Researcher: The target is a DUF4333 domain-containing protein from an unclassified Aeromicrobium: MRTSIIAASLVASALLSGCSSGNDDAATRTAERLHASLQAEDGSAACDLLSDDAQEQLAESGDSCESAVMDAGIPDTGRVVAVKVYGTAAQVRYDEDVVFLGEFSDGWKVTAAGCSPQADAPYDCQVQGG

The starting binder is a nanobody: QVQLVESGGGSVQAGGSLRLSCVASGDISDIFLMGWFRQAPGKEREGVAALEVDVGITYYADSVKGRFTVSLDNAKNTVYLQMNSLKPEDTALYYCAADPGFFIIPLNPDDYAYWGQGTQVTVSA

How does it sit?

Modeller: The structures and binding effects are all computed, so they may be mistaken. Numbering is sequential along each chain, with no antibody scheme. In CDR3, F102 lies across the target's strands, F103 meets target F100, and residues 105 to 107 follow the target loop around A119. CDR2 rests Y59 on that loop, while E52 and D54 form salt bridges with target R93 and K84, respectively. CDR1 touches target K84, Y86 and Q91.

Researcher: Call the best design so far the parent. How's binding affected by P100A with P106F?

Modeller: Negatively, by prediction. The prolines rest on target Y86 and A119, and the mutant has no reliable placement. They may help shape CDR3, though either change could be responsible. The parent stays.

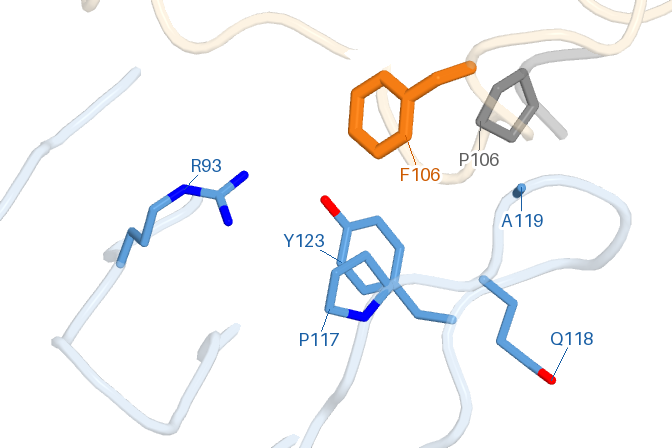
P106F, with the old side chain gray, the new one orange, and target R93, P117, Q118, A119 and Y123 blue. In every panel, a dashed line is a polar contact in that particular model; a bond that most other predictions lack is treated as absent in the text.

Researcher: Were the binder to carry L107F, how would it fare?

Modeller: Likely better than the parent, so it carries forward. Both residues lie against target A119 and share a backbone hydrogen bond with it. Elsewhere, binder E52 trades its salt bridge with target R93 for a hydrogen bond to Q91, and binder V55 reaches target A82. The ring may fit the loop better, though its own contacts don't show why.

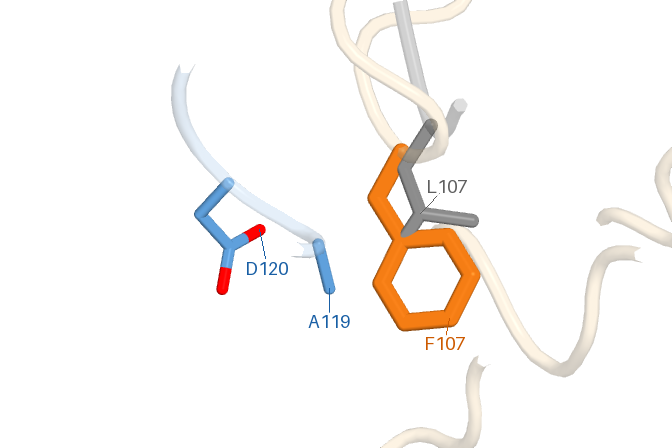
L107F beside target A119 and D120.

Researcher: Say what D99E with F107L does to the interaction.

Modeller: It's predicted to loosen it, so F107 stays. Binder position 99 makes no lasting contact either way, and leucine keeps the hold on target A119. The pose shifts, undoing the recent gains at target Q91 and A82. Since this reverses L107F, losing the ring is the likelier cause.

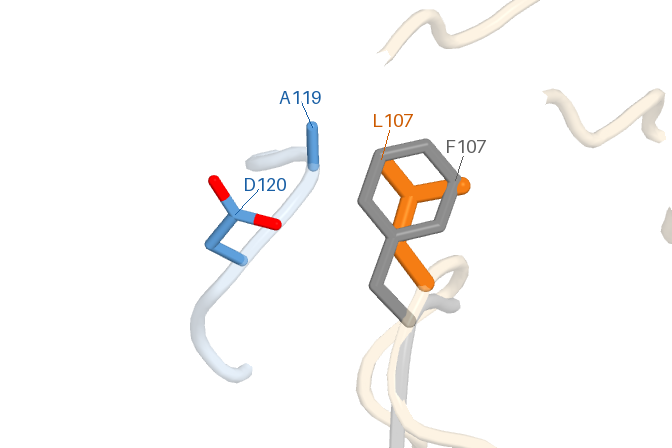
F107L near target A119 and D120, with the old binder laid onto the new pose.

Researcher: Do D30L, V55D and P106I together favour or disfavour binding?

Modeller: They strongly disfavour it in the prediction and are dropped. In the parent, D30 touches target Y86, V55 meets target A82, Q91 and R93, and P106 lies on target Q118 and A119. The mutant finds no convincing pose. Burying a charge at 55 or losing proline's rigidity could contribute.

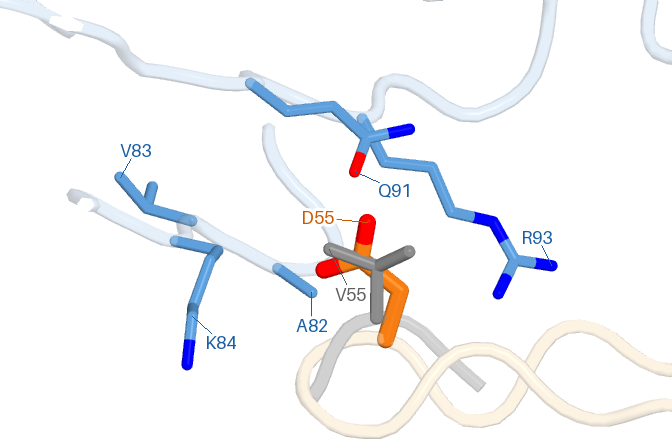
V55D overlaid on the parent's pose, near target A82, K84, Q91 and R93.

Researcher: After E52T, how well does it bind?

Modeller: Much less well, by prediction, so E52 stays. The glutamate hydrogen-bonds to target Q91 and Y123, and with threonine the binder can't be placed reliably. This lone change shows that the position matters, probably because threonine is too short to reach those partners.

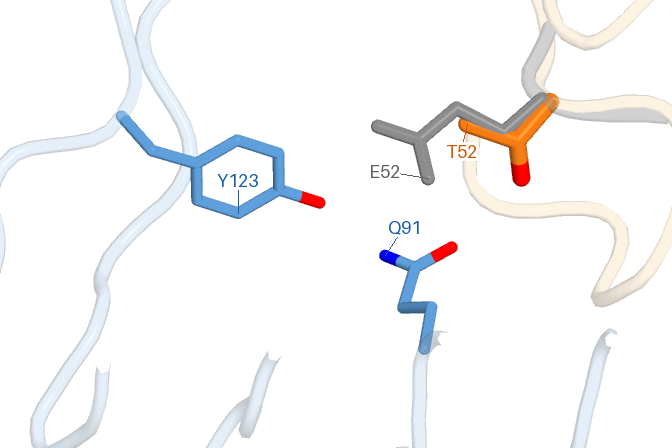
E52T overlaid on the parent's pose, with target Q91 and Y123.

Researcher: How's binding affected by Y59E with F103Y?

Modeller: Very negatively, as modelled, and neither is kept. Binder Y59 covers target P117 to A119, and binder F103 meets target F100; the mutant's position is uncertain. Glutamate gives up a broad packing surface, while the new hydroxyl may be hard to bury.

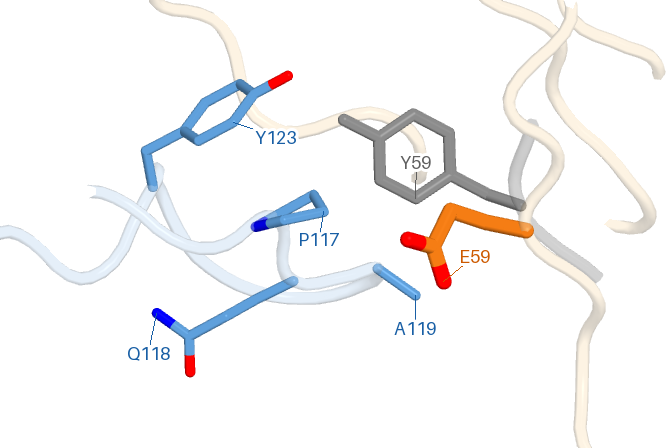
Y59E beside target P117, Q118, A119 and Y123.

Researcher: How would a mutant with D54F, F103A and F107Y fare?

Modeller: Likely far worse than the parent, which stays. No dependable pose emerges. The changes remove the charge paired with target K84, strip the ring from against target F100, and add a hydroxyl to the residue on target A119. Their effects can't be separated.

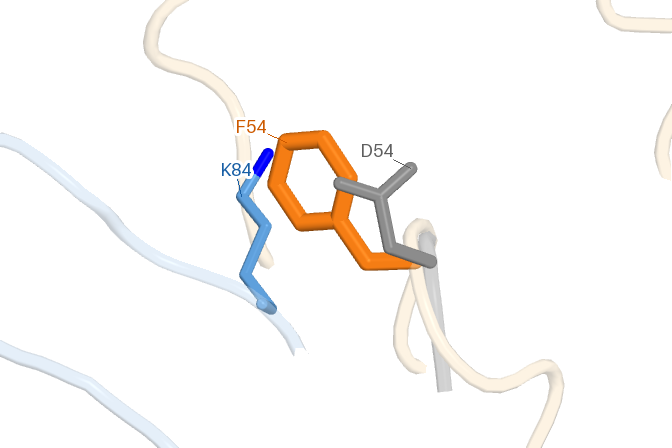
D54F overlaid on the parent's pose, with target K84.

Researcher: Say what F107H does to the interaction.

Modeller: It's expected to loosen it, so phenylalanine remains. Histidine keeps the packing and backbone bond with target A119 and even adds target D120, while binder P106 loses target Q118. With leucine also trailing, I infer that this spot prefers a ring that is both aromatic and nonpolar.

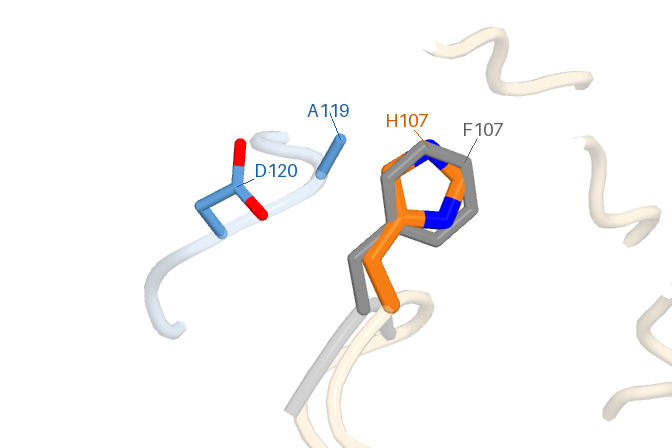
F107H beside target A119 and D120.

Researcher: Do F32Y, I57P and P100M favour or disfavour binding?

Modeller: They strongly favour predicted binding, and this mutant becomes the parent. Binder Y32 hydrogen-bonds to target Q91, where phenylalanine only packed. Binder P57 keeps target P117 but leaves R93, and binder M100 settles against target Y86, which proline only grazed. Binder E52 regains its salt bridge to target R93 while losing its bond to Q91. The added hydroxyl and longer nonpolar side chain plausibly help, but no change is isolated.

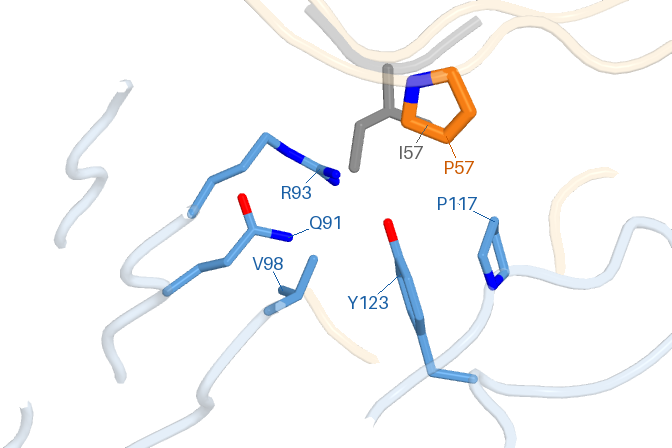
I57P among target Q91, R93, V98, P117 and Y123.

Researcher: After V55E and M100A, how well does it bind?

Modeller: Less well is the expectation, so both are dropped. Binder residue 55 moves from target A82 to V81. Alanine still touches target Y86, but binder F102 loses target F100. A smaller surface at binder position 100, or a charge replacing valine, may be the cost.

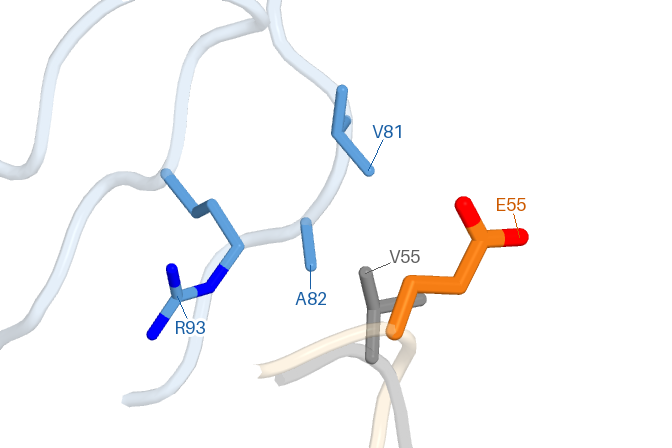
V55E near target V81, A82 and R93.

Researcher: How's binding affected by F102E, P106V and F107W?

Modeller: Very negatively, by prediction, and the parent stands. Binder F102 spans target K84 to Y86, A89 to Q91 and F100, while P106 and F107 hold the target loop. The mutant has no trustworthy pose. A carboxylate probably suits that largely nonpolar seat poorly, though the other changes may also hurt.

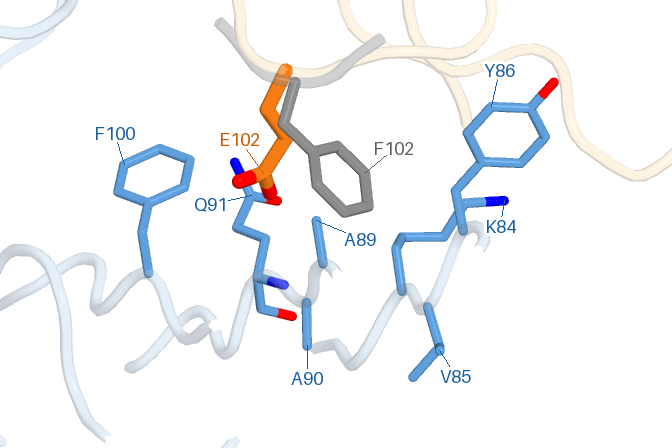
F102E overlaid on the parent's pose, among target K84, Y86, A89, Q91 and F100.

Researcher: Were it to carry E52I and F102Y, how would it fare?

Modeller: Likely far worse than the parent, so neither is adopted. Isoleucine can't make glutamate's salt bridge to target R93 or its hydrogen bond to Y123, and tyrosine may crowd phenylalanine's seat on the strands. No clear pose remains. That echoes E52T, so F102Y can't be judged separately.

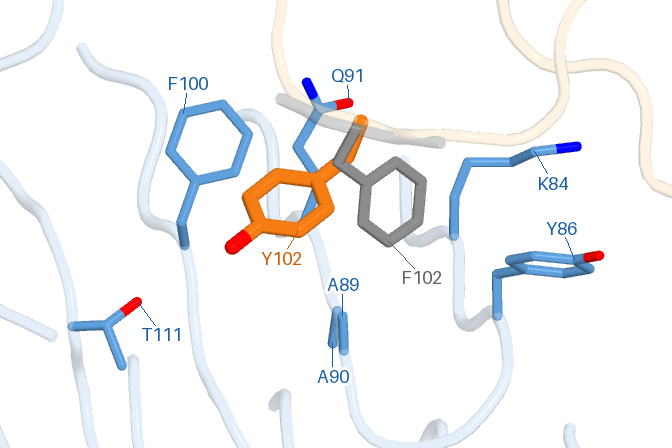
F102Y overlaid on the parent's pose, among target Y86, A89, A90, F100 and T111.

Researcher: Say what D54Q with D99E does to the interaction.

Modeller: It's predicted to tighten it, and both carry forward. Neither aspartate has a stable target contact in this parent; Q54 just brushes target K84, and E99 still has none. Binder F103, however, gains target A112, P122 and Y123. The benefit may be indirect, as the changed residues' contacts don't explain it. D99E also appeared in a losing mutant, so its own value is unclear.

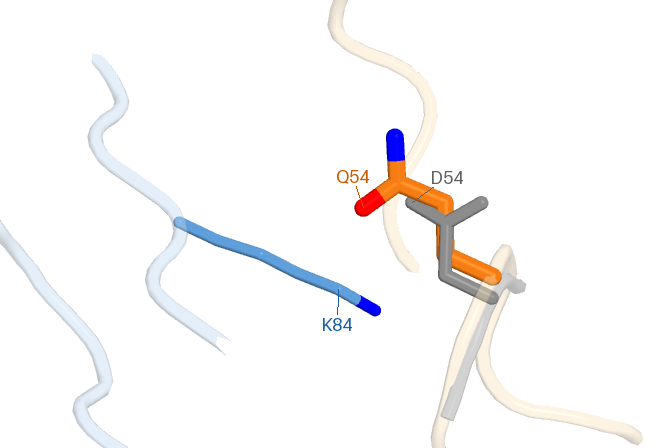
D54Q beside target K84.

Researcher: Do P57W, Y59I and G101I favour or disfavour binding?

Modeller: As modelled, they strongly disfavour it and are discarded. Binder P57 and Y59 lie on the target loop at P117, and binder G101 skims target Y86. The mutant can't be positioned with confidence. Added bulk at 57 or 101 may clash, and isoleucine lacks tyrosine's flat face.

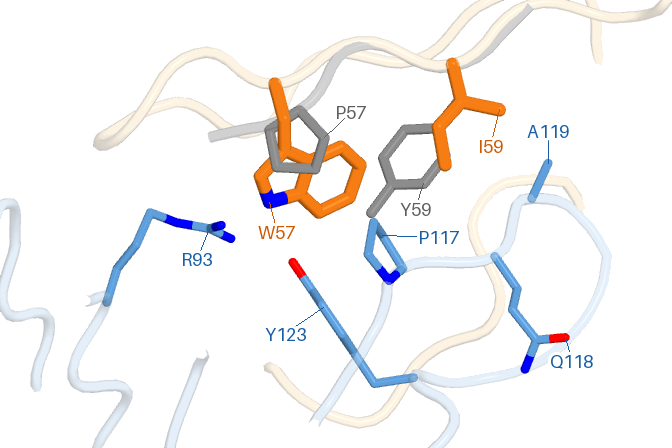
Y59I and P57W overlaid on the parent's pose, near target R93, P117, Q118, A119 and Y123.

Researcher: After Y59N and F102I, how well does it bind?

Modeller: Far less well, by prediction, so the parent stays. One ring leaves target P117 to A119, the other leaves the strands around target A89, and no credible pose results. Smaller side chains probably can't cover those surfaces, though either loss might suffice.

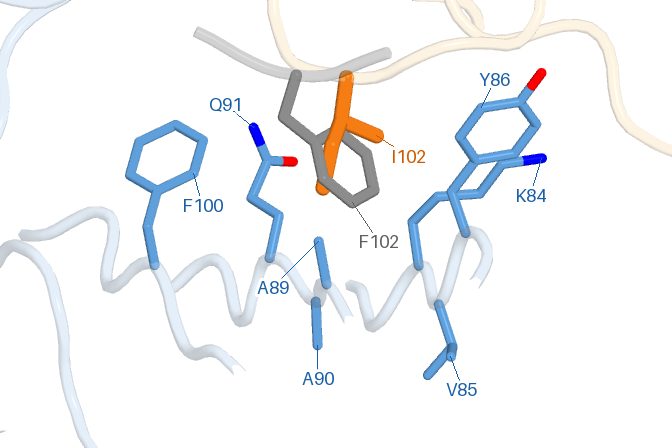
F102I among target K84, Y86, A89, Q91 and F100.

Researcher: How's binding affected by I105Y with F107I?

Modeller: Very negatively, as computed, and both are dropped. Binder I105 fits against target D120 to P122, and binder F107 holds target A119. The mutant's placement is unresolved. Tyrosine may be too large for that bend, and losing the ring at 107 fits the earlier leucine result.

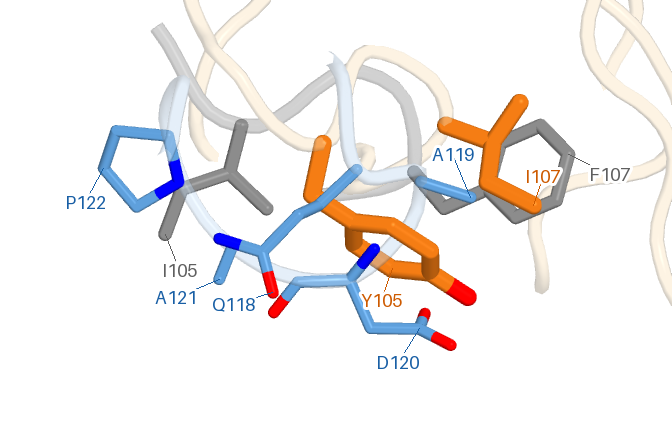
I105Y and F107I overlaid on the parent's pose, along target Q118 to P122.

Researcher: How would a mutant with Y32T and E52D fare?

Modeller: Likely far worse than the parent, which is retained. Binder Y32 touches target K84 and hydrogen-bonds to Q91, while binder E52 now links target Q91, R93 and Y123. With both shortened, there is no reliable pose. Aspartate keeps the charge, which suggests that reach matters, although Y32T may share the blame.

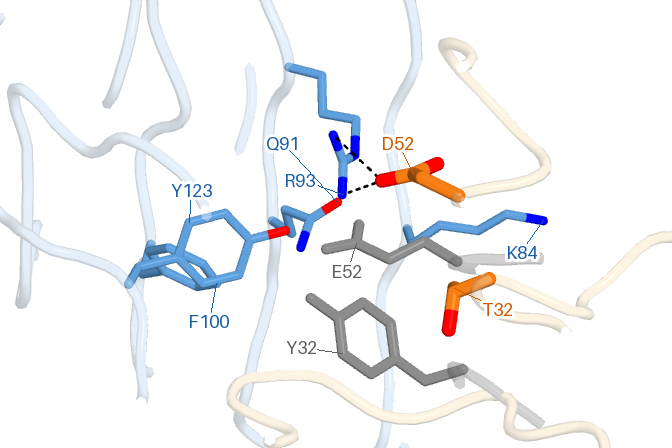
E52D and Y32T near target K84, Q91, R93, F100 and Y123.

Researcher: Which design is best overall?

Modeller: The one carrying F32Y, D54Q, I57P, D99E, P100M and L107F. It is predicted to bind far better than the start, with a confidently modelled interface: QVQLVESGGGSVQAGGSLRLSCVASGDISDIYLMGWFRQAPGKEREGVAALEVQVGPTYYADSVKGRFTVSLDNAKNTVYLQMNSLKPEDTALYYCAAEMGFFIIPFNPDDYAYWGQGTQVTVSA

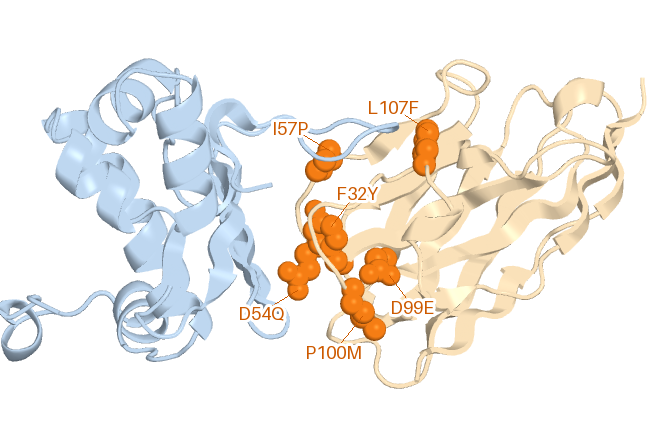
The final complex, with the target pale blue, the binder pale orange and side chains that differ from the start as orange spheres.

Researcher: What does this target want from a binder?

Modeller: The predictions favour nonpolar rings around a precise polar anchor. Binder F102 covers the strands, and F103 sits among target F100, A112, P122, Y123 and C125. Along the target loop from P117 to P122, the binder offers compact P57, I105 and P106 and aromatic Y59 and F107, the last with a backbone bond to target A119. The anchor is binder E52, a long acidic side chain reaching target Q91, R93 and Y123. Around it, binder Y32 offers target Q91 a hydroxyl, and nonpolar V55 and M100 meet target A82 and Y86.

The predictions argue against shortening E52, replacing the rings at 59, 102, 103 and 107, putting charges on packing positions, or adding bulk at 57, 105 and 106. Only positions 52 and 107 are isolated by single changes; the other preferences are inferred from changes made together.